# A helical minibinder against a Gossypium terpene synthase N-terminal domain-containing protein

The starting design is a 90-residue, four-helix minibinder that lays its fourth helix against a terpene synthase N-terminal domain-containing protein from Gossypium, with support from its second and third helices.

Target sequence: MPVFSSRAMFRNYDKHRKQKSDPKGKLSDVFRSYADSNGELNKEKLKDAFLHLDAAMPYRQAEEALRVVGKSYYINIKDETDLNTLVDYAYNKGYGYSI

Starting design: DYKKISKNFRKYPKKTQKRIILEIAREIARKFLIERADELGFKSEEEFNRKVEKLARKAAPEVLEFLEKNPKTSKLVNLIREVVADILDN

Computed backbone of the complex, before any changes:
């Protein structure tokens, strides 16, 4: 019995939208640019970063980003694991293709 | 072209506003679900389209409520994307 192939449909739909160079690197640069002199992104700095990314609900995104990274008050960009988790969050929310 | 739609959105009748939100939410949901297609293992195009429609229908009332409570919001596509992403993640 022939099985409907969803792979070709999904490939065509997605192909042209994902060919930007280094979208995660660009997101990382945005978050780094909003960190304070200690490398810290508090909720307000995160909100400003998401506003720069044109978020409609930048405070909600800042709150969710802190929760996803597992921090209550700030994310330190010098912790590369935490920064990568923050960048992955923003990428999966679709911000990497709008910058 | 979403730029013209976003600029004129609040001038449209409410029924038109809902239709526009559903159309944009479907497009956004398709993009999110395509990125997860290997993990989710859709059996058919019909199953994929049903999931797209379900996400869009859940998102539309939240988007409309936010727009009513926040009359200066002009970031329609980003709002819809953020709402769809929240629904998909939960």
């Amino acid at each position: 019995m022939p099985v409907f192939s969803s792979r070709a449909m999904f490939r065509n739909y997605d192909k042209h939208r994902k060919q930007k160079s280094d979208p995660k690197g660009k997101l990382s640069d945005v978050f780094r640019s909003y960190a304070d002199s200690n490398g810290e992104l508090n909720k307000e700095k995160l909100k400003d970063a998401f506003l720069h990314l044109d978020a409609a609900m930048p405070y909600r995104q800042a709150e969710e980003a802190l929760r996803v990274v597992g921090k209550s008050y700030y994310i330190n960009i010098k912790d590369e694991t935490d920064l990568n988790t923050l960048v992955d969050y923003a990428y999966n929310k679709g911000y990497g293709y709008s910058i | 072209d979403y730029k013209k739609i976003s600029k004129n959105f609040r001038k449209y009748p409410k029924k038109t506003q809902k239709r526009i939100i559903l159309e944009i939410a479907r497009e956004i949901a398709r993009k999110f679900l395509i990125e997860r297609a290997d993990e989710l293992g859709f059996k058919s195009e019909e199953e994929f389209n049903r999931k797209v429609e379900k996400l869009a229908r859940k998102a539309a009332p939240e988007v409309l409520e936010f727009l009513e409570k926040n009359p200066k919001t002009s970031k329609l596509v980003n709002l819809i994307r953020e709402v769809v992403a929240d629904i998909l993640d939960n």

Binder Lys75, Asn78, Leu79 and Glu82 hold the target's Asp54–Met57 loop, while binder Arg81 lies along target Lys93–Tyr95. Binder Ile34, Glu45 and Phe48 meet the target's N-terminal region. All structures and binding outcomes here are computed predictions, not measurements.

## Helix 4 and the target's two ends

The first mutant, Arg81→Leu + Asp89→Thr, is far less likely to bind than the start, by the model. Arg81 had hydrogen-bonded to the backbone of target Lys93, and Asp89 had formed a salt bridge with that lysine. The mutant cannot be placed reliably, perhaps because neither new side chain can replace those links.

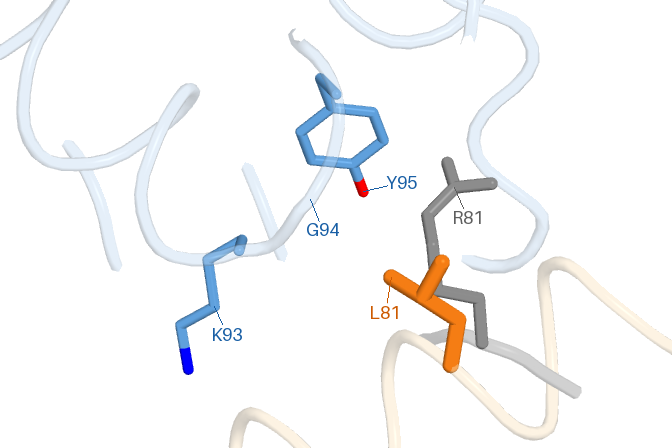
Arg81→Leu beside target Lys93, Gly94 and Tyr95, with the old side chain gray, the new one orange and target residues blue. Dashes in these pictures mark polar contacts in a single prediction; the text goes by what most predictions agree on, which may be fewer bonds.

Phe66→Tyr + Arg81→Lys raises the predicted likelihood of binding and becomes the working design. Either ring at position 66 rests on target Met57. Lysine keeps the positive charge but trades the bond to target Lys93 for backbone bonds to Gly94 and Tyr97, and also touches Ile99. This hold on the target's tail may outweigh the loss of a hydrogen bond from binder Asn78 and the salt bridge from binder Asp89, though neither swap is tested alone.

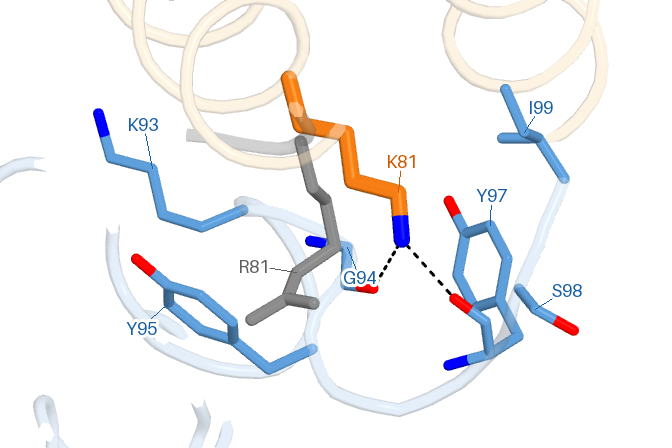
Arg81→Lys with target Lys93, Gly94, Tyr97 and Ile99.

Adding Ile24→Trp + Glu45→Met makes binding more likely again in the model, and both swaps join the working design. Position 24 has no lasting target contact before or after. Position 45 moves from target Phe4 to Met9, a nonpolar partner that plausibly suits methionine, although an indirect contribution from the tryptophan remains possible.

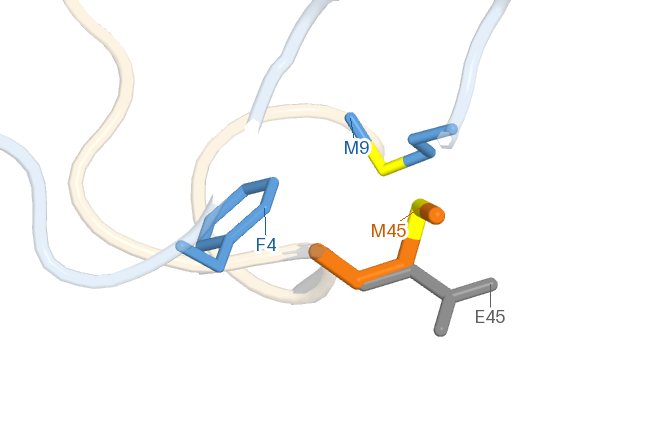
Glu45→Met near target Phe4 and Met9, with the old binder laid onto the new pose.

With Ser44→Leu + Lys81→Glu, predicted binding becomes far less likely. Ser44 had only grazed target Phe4, whereas Lys81 had donated hydrogen bonds to the target backbone at Gly94 and Tyr97. Glutamate cannot do the same, which may explain why no dependable complex emerges.

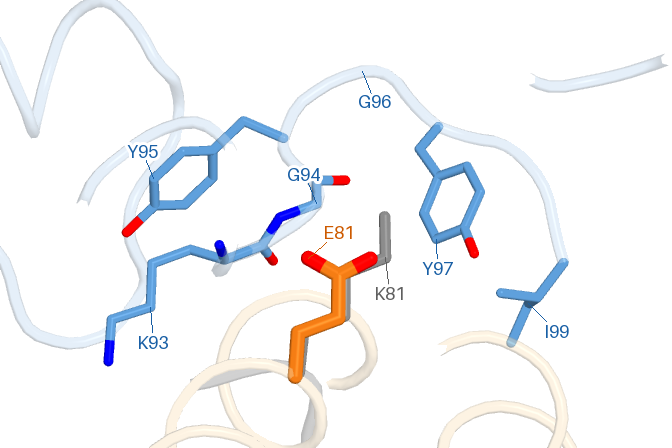
Lys81→Glu laid onto the earlier pose, near target Gly94, Tyr97 and Ile99.

## The nonpolar contacts of helices 2 and 3

The model rates Ile34→Val + Asp86→Glu less likely to bind than the working design. The smaller valine still touches target Phe10 and Tyr13. Glu86 gains a salt bridge to target Arg60 but, like the aspartate, sits near the negative charge of target Glu64. Thinner packing at position 34 may offset the new bridge.

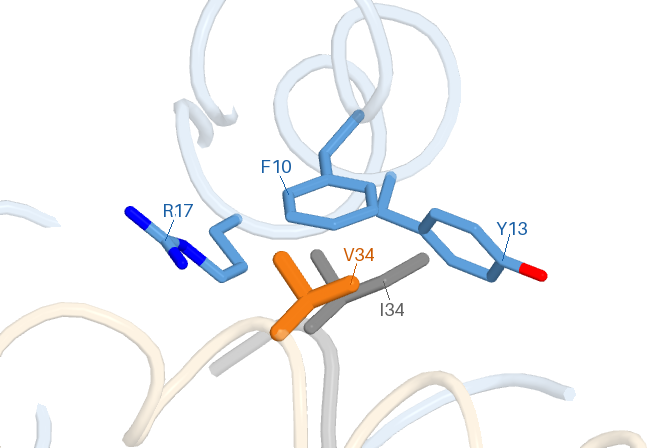
Ile34→Val beside target Phe10, Tyr13 and Arg17.

Ile28→Leu + Met45→Ile sharply lowers the modelled chance of binding. The positions keep their respective target partners, Ile99 and Met9, but binder Tyr2 and Val77 both lose Ile99 while other contacts form. Altered branching may disturb the fit around the target's tail, though the contacts do not clearly explain so large a drop.

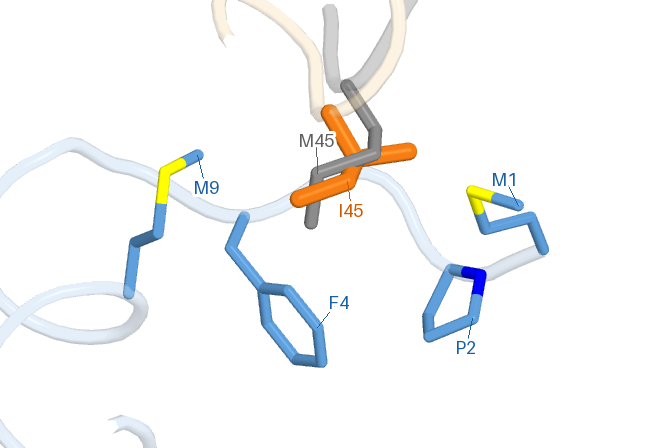
Met45→Ile among target Met1, Pro2, Phe4 and Met9.

Phe48→Tyr + Tyr66→Trp is less likely to bind, by the model. The enlarged rings still lie against target Phe10 and Met57, respectively, so the extra bulk finds no new partner. Changes elsewhere are mixed and offer no clear cause.

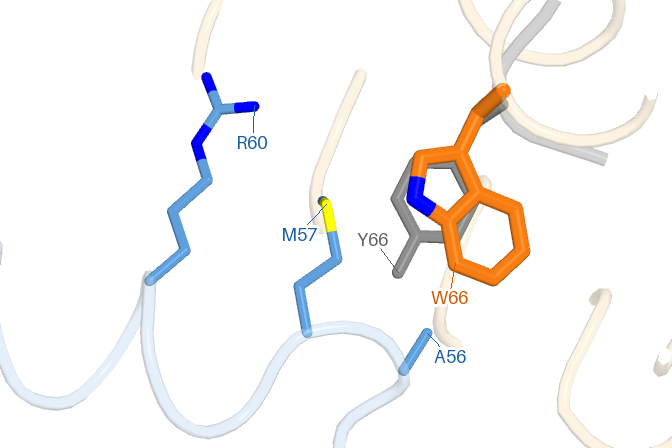
Tyr66→Trp beside target Ala56, Met57 and Arg60.

## Polar links to the target's loops and N-terminal helix

For Ala37→Met + Glu82→Gln, binding is predicted to be much less likely. Ala37 had sat against target Phe10, and Glu82 had hydrogen-bonded to target Tyr95 and the backbone of Ala56 and Met57. The mutant has no trustworthy placement. A neutral amide may accept those bonds less well than a carboxylate, or methionine may crowd the alanine's site.

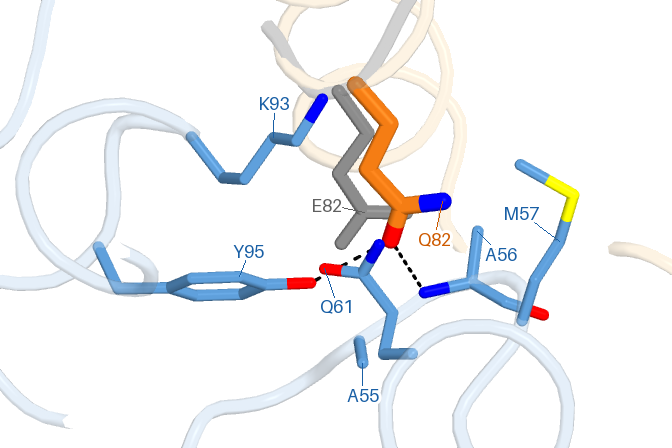
Glu82→Gln with target Ala56, Met57, Gln61 and Tyr95.

Arg36→Tyr + Lys75→Met leaves the design far less likely to bind in the model. Arg36 had merely brushed target Asn92, while Lys75 had paired with target Asp54 and leaned on Ala56. Methionine offers similar length without the charge, so the missing salt bridge is a plausible reason that the binder's position becomes uncertain.

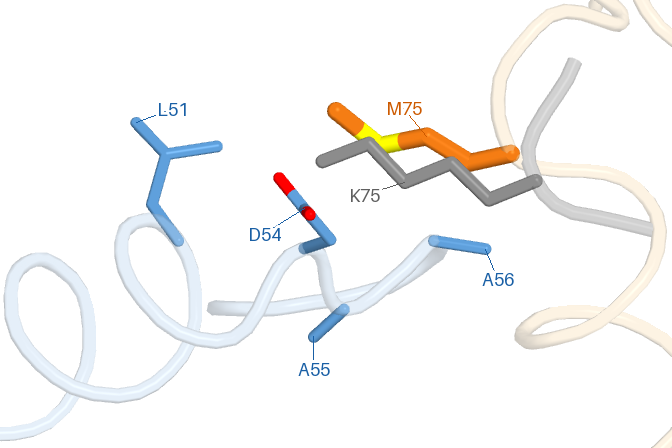
Lys75→Met near target Leu51, Asp54, Ala55 and Ala56.

The predicted chance of binding falls steeply with Tyr2→Phe + Asp38→Glu. Tyr2 had touched target Ile99, and Asp38 had formed a salt bridge with target Arg7. Neither replacement keeps a regular partner, which suggests that preserving a ring or a charge does not guarantee the same geometry.

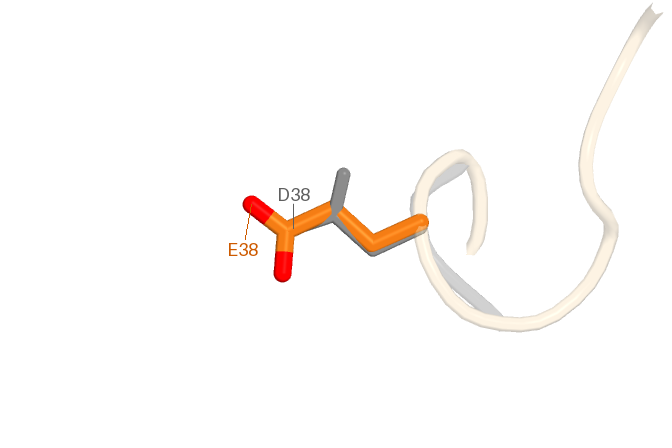
Asp38→Glu, with the old binder laid onto the new pose and no target residue close enough to draw.

Asn78→Lys + Glu82→Tyr is far less likely to bind, according to the model. Both original residues had hydrogen-bonded to the backbone of the target's Asp54–Met57 loop and touched its Tyr95. No convincing complex is found, probably because the larger side chains cannot reproduce that close polar fit.

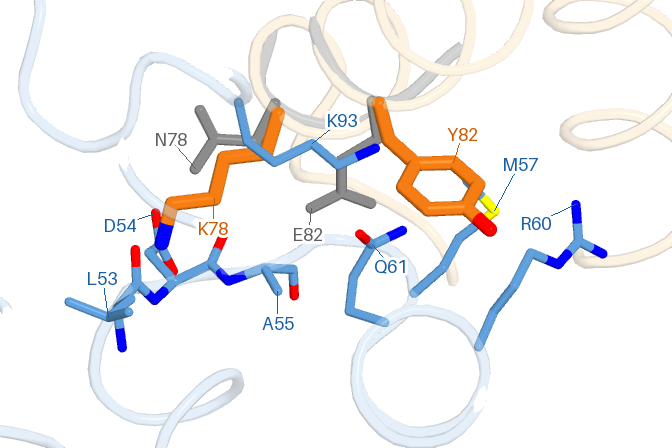
Asn78→Lys + Glu82→Tyr laid onto the earlier pose, near target Asp54, Met57 and Gln61.

Tyr66→Phe + Lys81→Arg, which restores two starting residues, makes modelled binding much less likely. Position 66 stays on target Met57. Arginine returns to the target's Lys93 backbone, giving up the bonds to Gly94 and Tyr97, and binder Tyr2, Ile28 and Lys31 all lose target Ile99. This supports a role for the Tyr66 and Lys81 pair in holding the tail, without separating their effects.

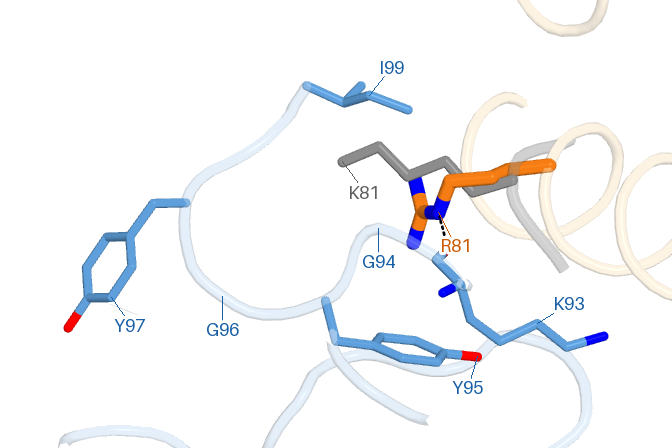
Lys81→Arg beside target Lys93, Gly94, Tyr97 and Ile99.

## Helix 2, the following loop and the start of helix 4

By the model, Lys31→Ile + Phe42→Tyr is about as likely to bind as the working design, which stays unchanged. Position 31 keeps target Tyr97, loses Ile99 and a backbone bond to Ser98, and picks up Arg17. Position 42 goes from skimming target Phe4 to resting on Phe10. The gains and losses may cancel.

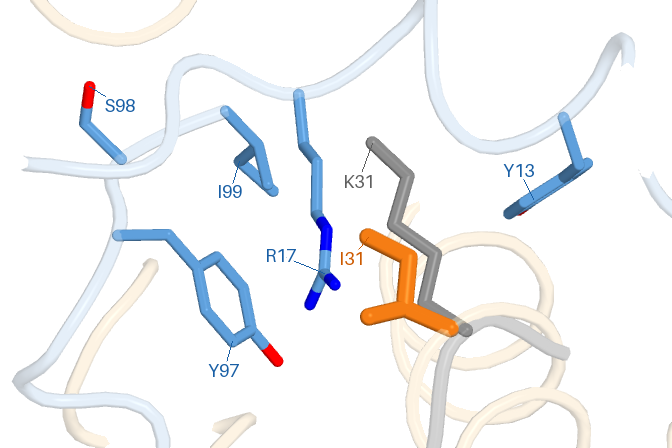
Lys31→Ile with target Arg17, Tyr97, Ser98 and Ile99.

Binding is computed to be far less likely for Lys43→Tyr + Asn78→Tyr. Lys43 had made only glancing contact with target Val3 and Phe4, but Asn78 had bonded to the backbone of target Asp54. A bulky ring may not fit in place of that small amide, and the mutant finds no well-defined position.

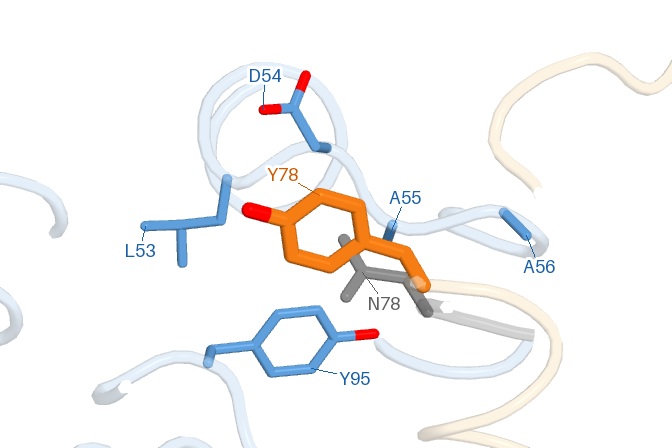
Asn78→Tyr near target Asp54, Ala55 and Tyr95.

Lys31→Thr + Val77→Leu reduces the predicted likelihood of binding. Threonine keeps target Tyr97 and Ile99 and adds Tyr13, but lacks the bond to Ser98. Leu77 loses valine's contact with target Ile99, and binder Lys81 no longer bonds to target Tyr97. Together these changes suggest a looser hold on the tail.

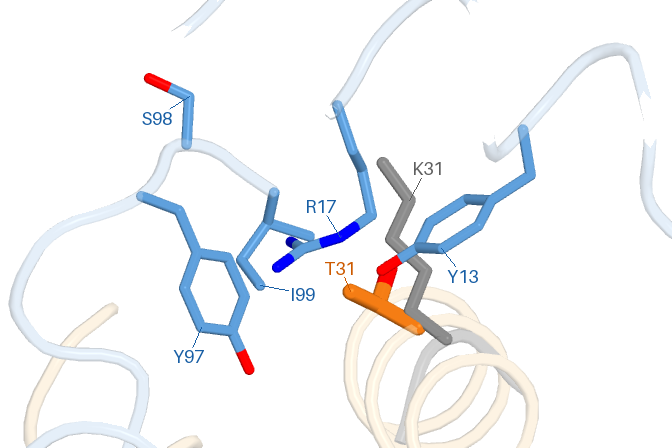
Lys31→Thr with target Tyr13, Tyr97, Ser98 and Ile99.

The model finds Ile28→Leu + Met45→Arg much less likely to bind. The binder shifts, with Leu28 touching target Phe10 as well as Ile99, and Arg45 leaving target Met9 without finding another partner. Charge may suit that patch poorly, but both mutants containing Leu28 fare badly, so the leucine could also be responsible.

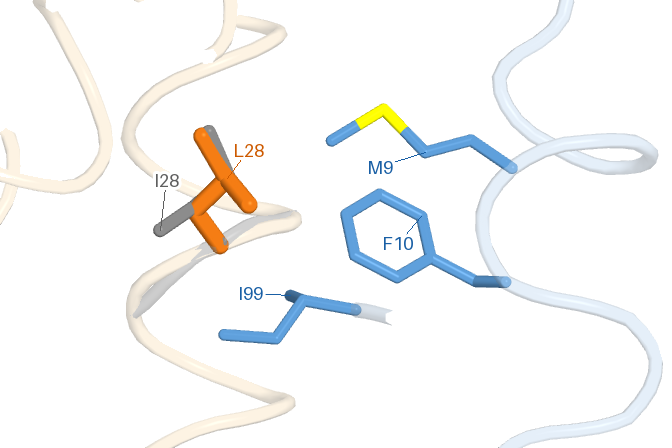
Ile28→Leu near target Met9, Phe10 and Ile99, with the old binder laid onto the new pose.

Lys43→Leu + Asn78→Asp brings a large fall in the modelled chance of binding. No reliable arrangement remains to inspect. Lys43 had been peripheral, whereas Asn78 had bonded to the target's Asp54 backbone. Aspartate matches asparagine in size but lacks its hydrogen-bond donor and may be repelled by that acidic target residue.

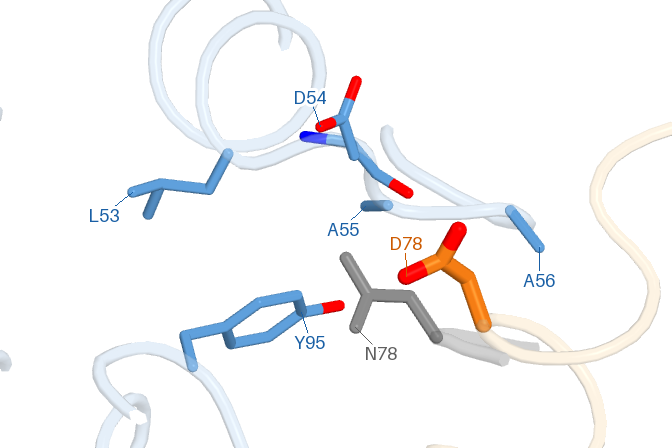
Asn78→Asp near target Asp54, Ala55 and Tyr95.

Phe42→Leu + Phe48→Tyr comes out less likely to bind in the prediction. Leu42 settles against target Phe4, which the phenylalanine had only skimmed, and Tyr48 keeps target Phe10 while binder Ala37 loses it. Both mutants containing Tyr48 decline, hinting that a hydroxyl is unwelcome at this nonpolar site.

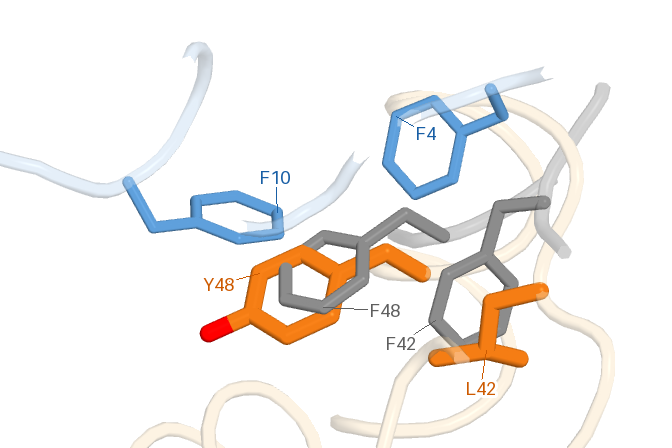
Phe42→Leu + Phe48→Tyr beside target Phe4 and Phe10.

## The interface as a whole

The best design carries Ile24→Trp + Glu45→Met + Phe66→Tyr + Arg81→Lys. By the model it is far more likely to bind than the start, and its interface is predicted with confidence.

Final sequence: DYKKISKNFRKYPKKTQKRIILEWAREIARKFLIERADELGFKSMEEFNRKVEKLARKAAPEVLEYLEKNPKTSKLVNLIKEVVADILDN

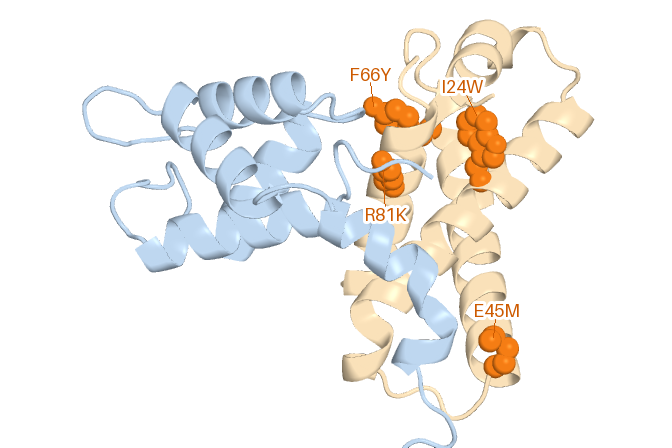
The final complex, with the target pale blue, the binder pale orange and side chains that differ from the start as orange spheres.

The predictions favor precise polar contacts with the target's loops. On the binder, that means a positive Lys75 beside target Asp54, a small amide at position 78, a carboxylate at 82 for the backbone of target Ala56 and Met57, and Lys81 for the backbone of target Gly94 and Tyr97. Binder Asp38 adds a salt bridge to target Arg7.

Around these, the model prefers close nonpolar packing: binder Tyr2, Ile28, Lys31 and Val77 around target Ile99; binder Ile34, Ala37 and Phe48 on target Phe10; binder Met45 on target Met9; and binder Tyr66 and Leu79 on target Met57. The predictions argue against bulk or charge at binder position 78, replacing Lys75, Lys81 or Glu82, and assuming that conservative swaps at 28, 38 or 48 are harmless. Because every swap comes paired with another, these preferences for single positions remain inferences.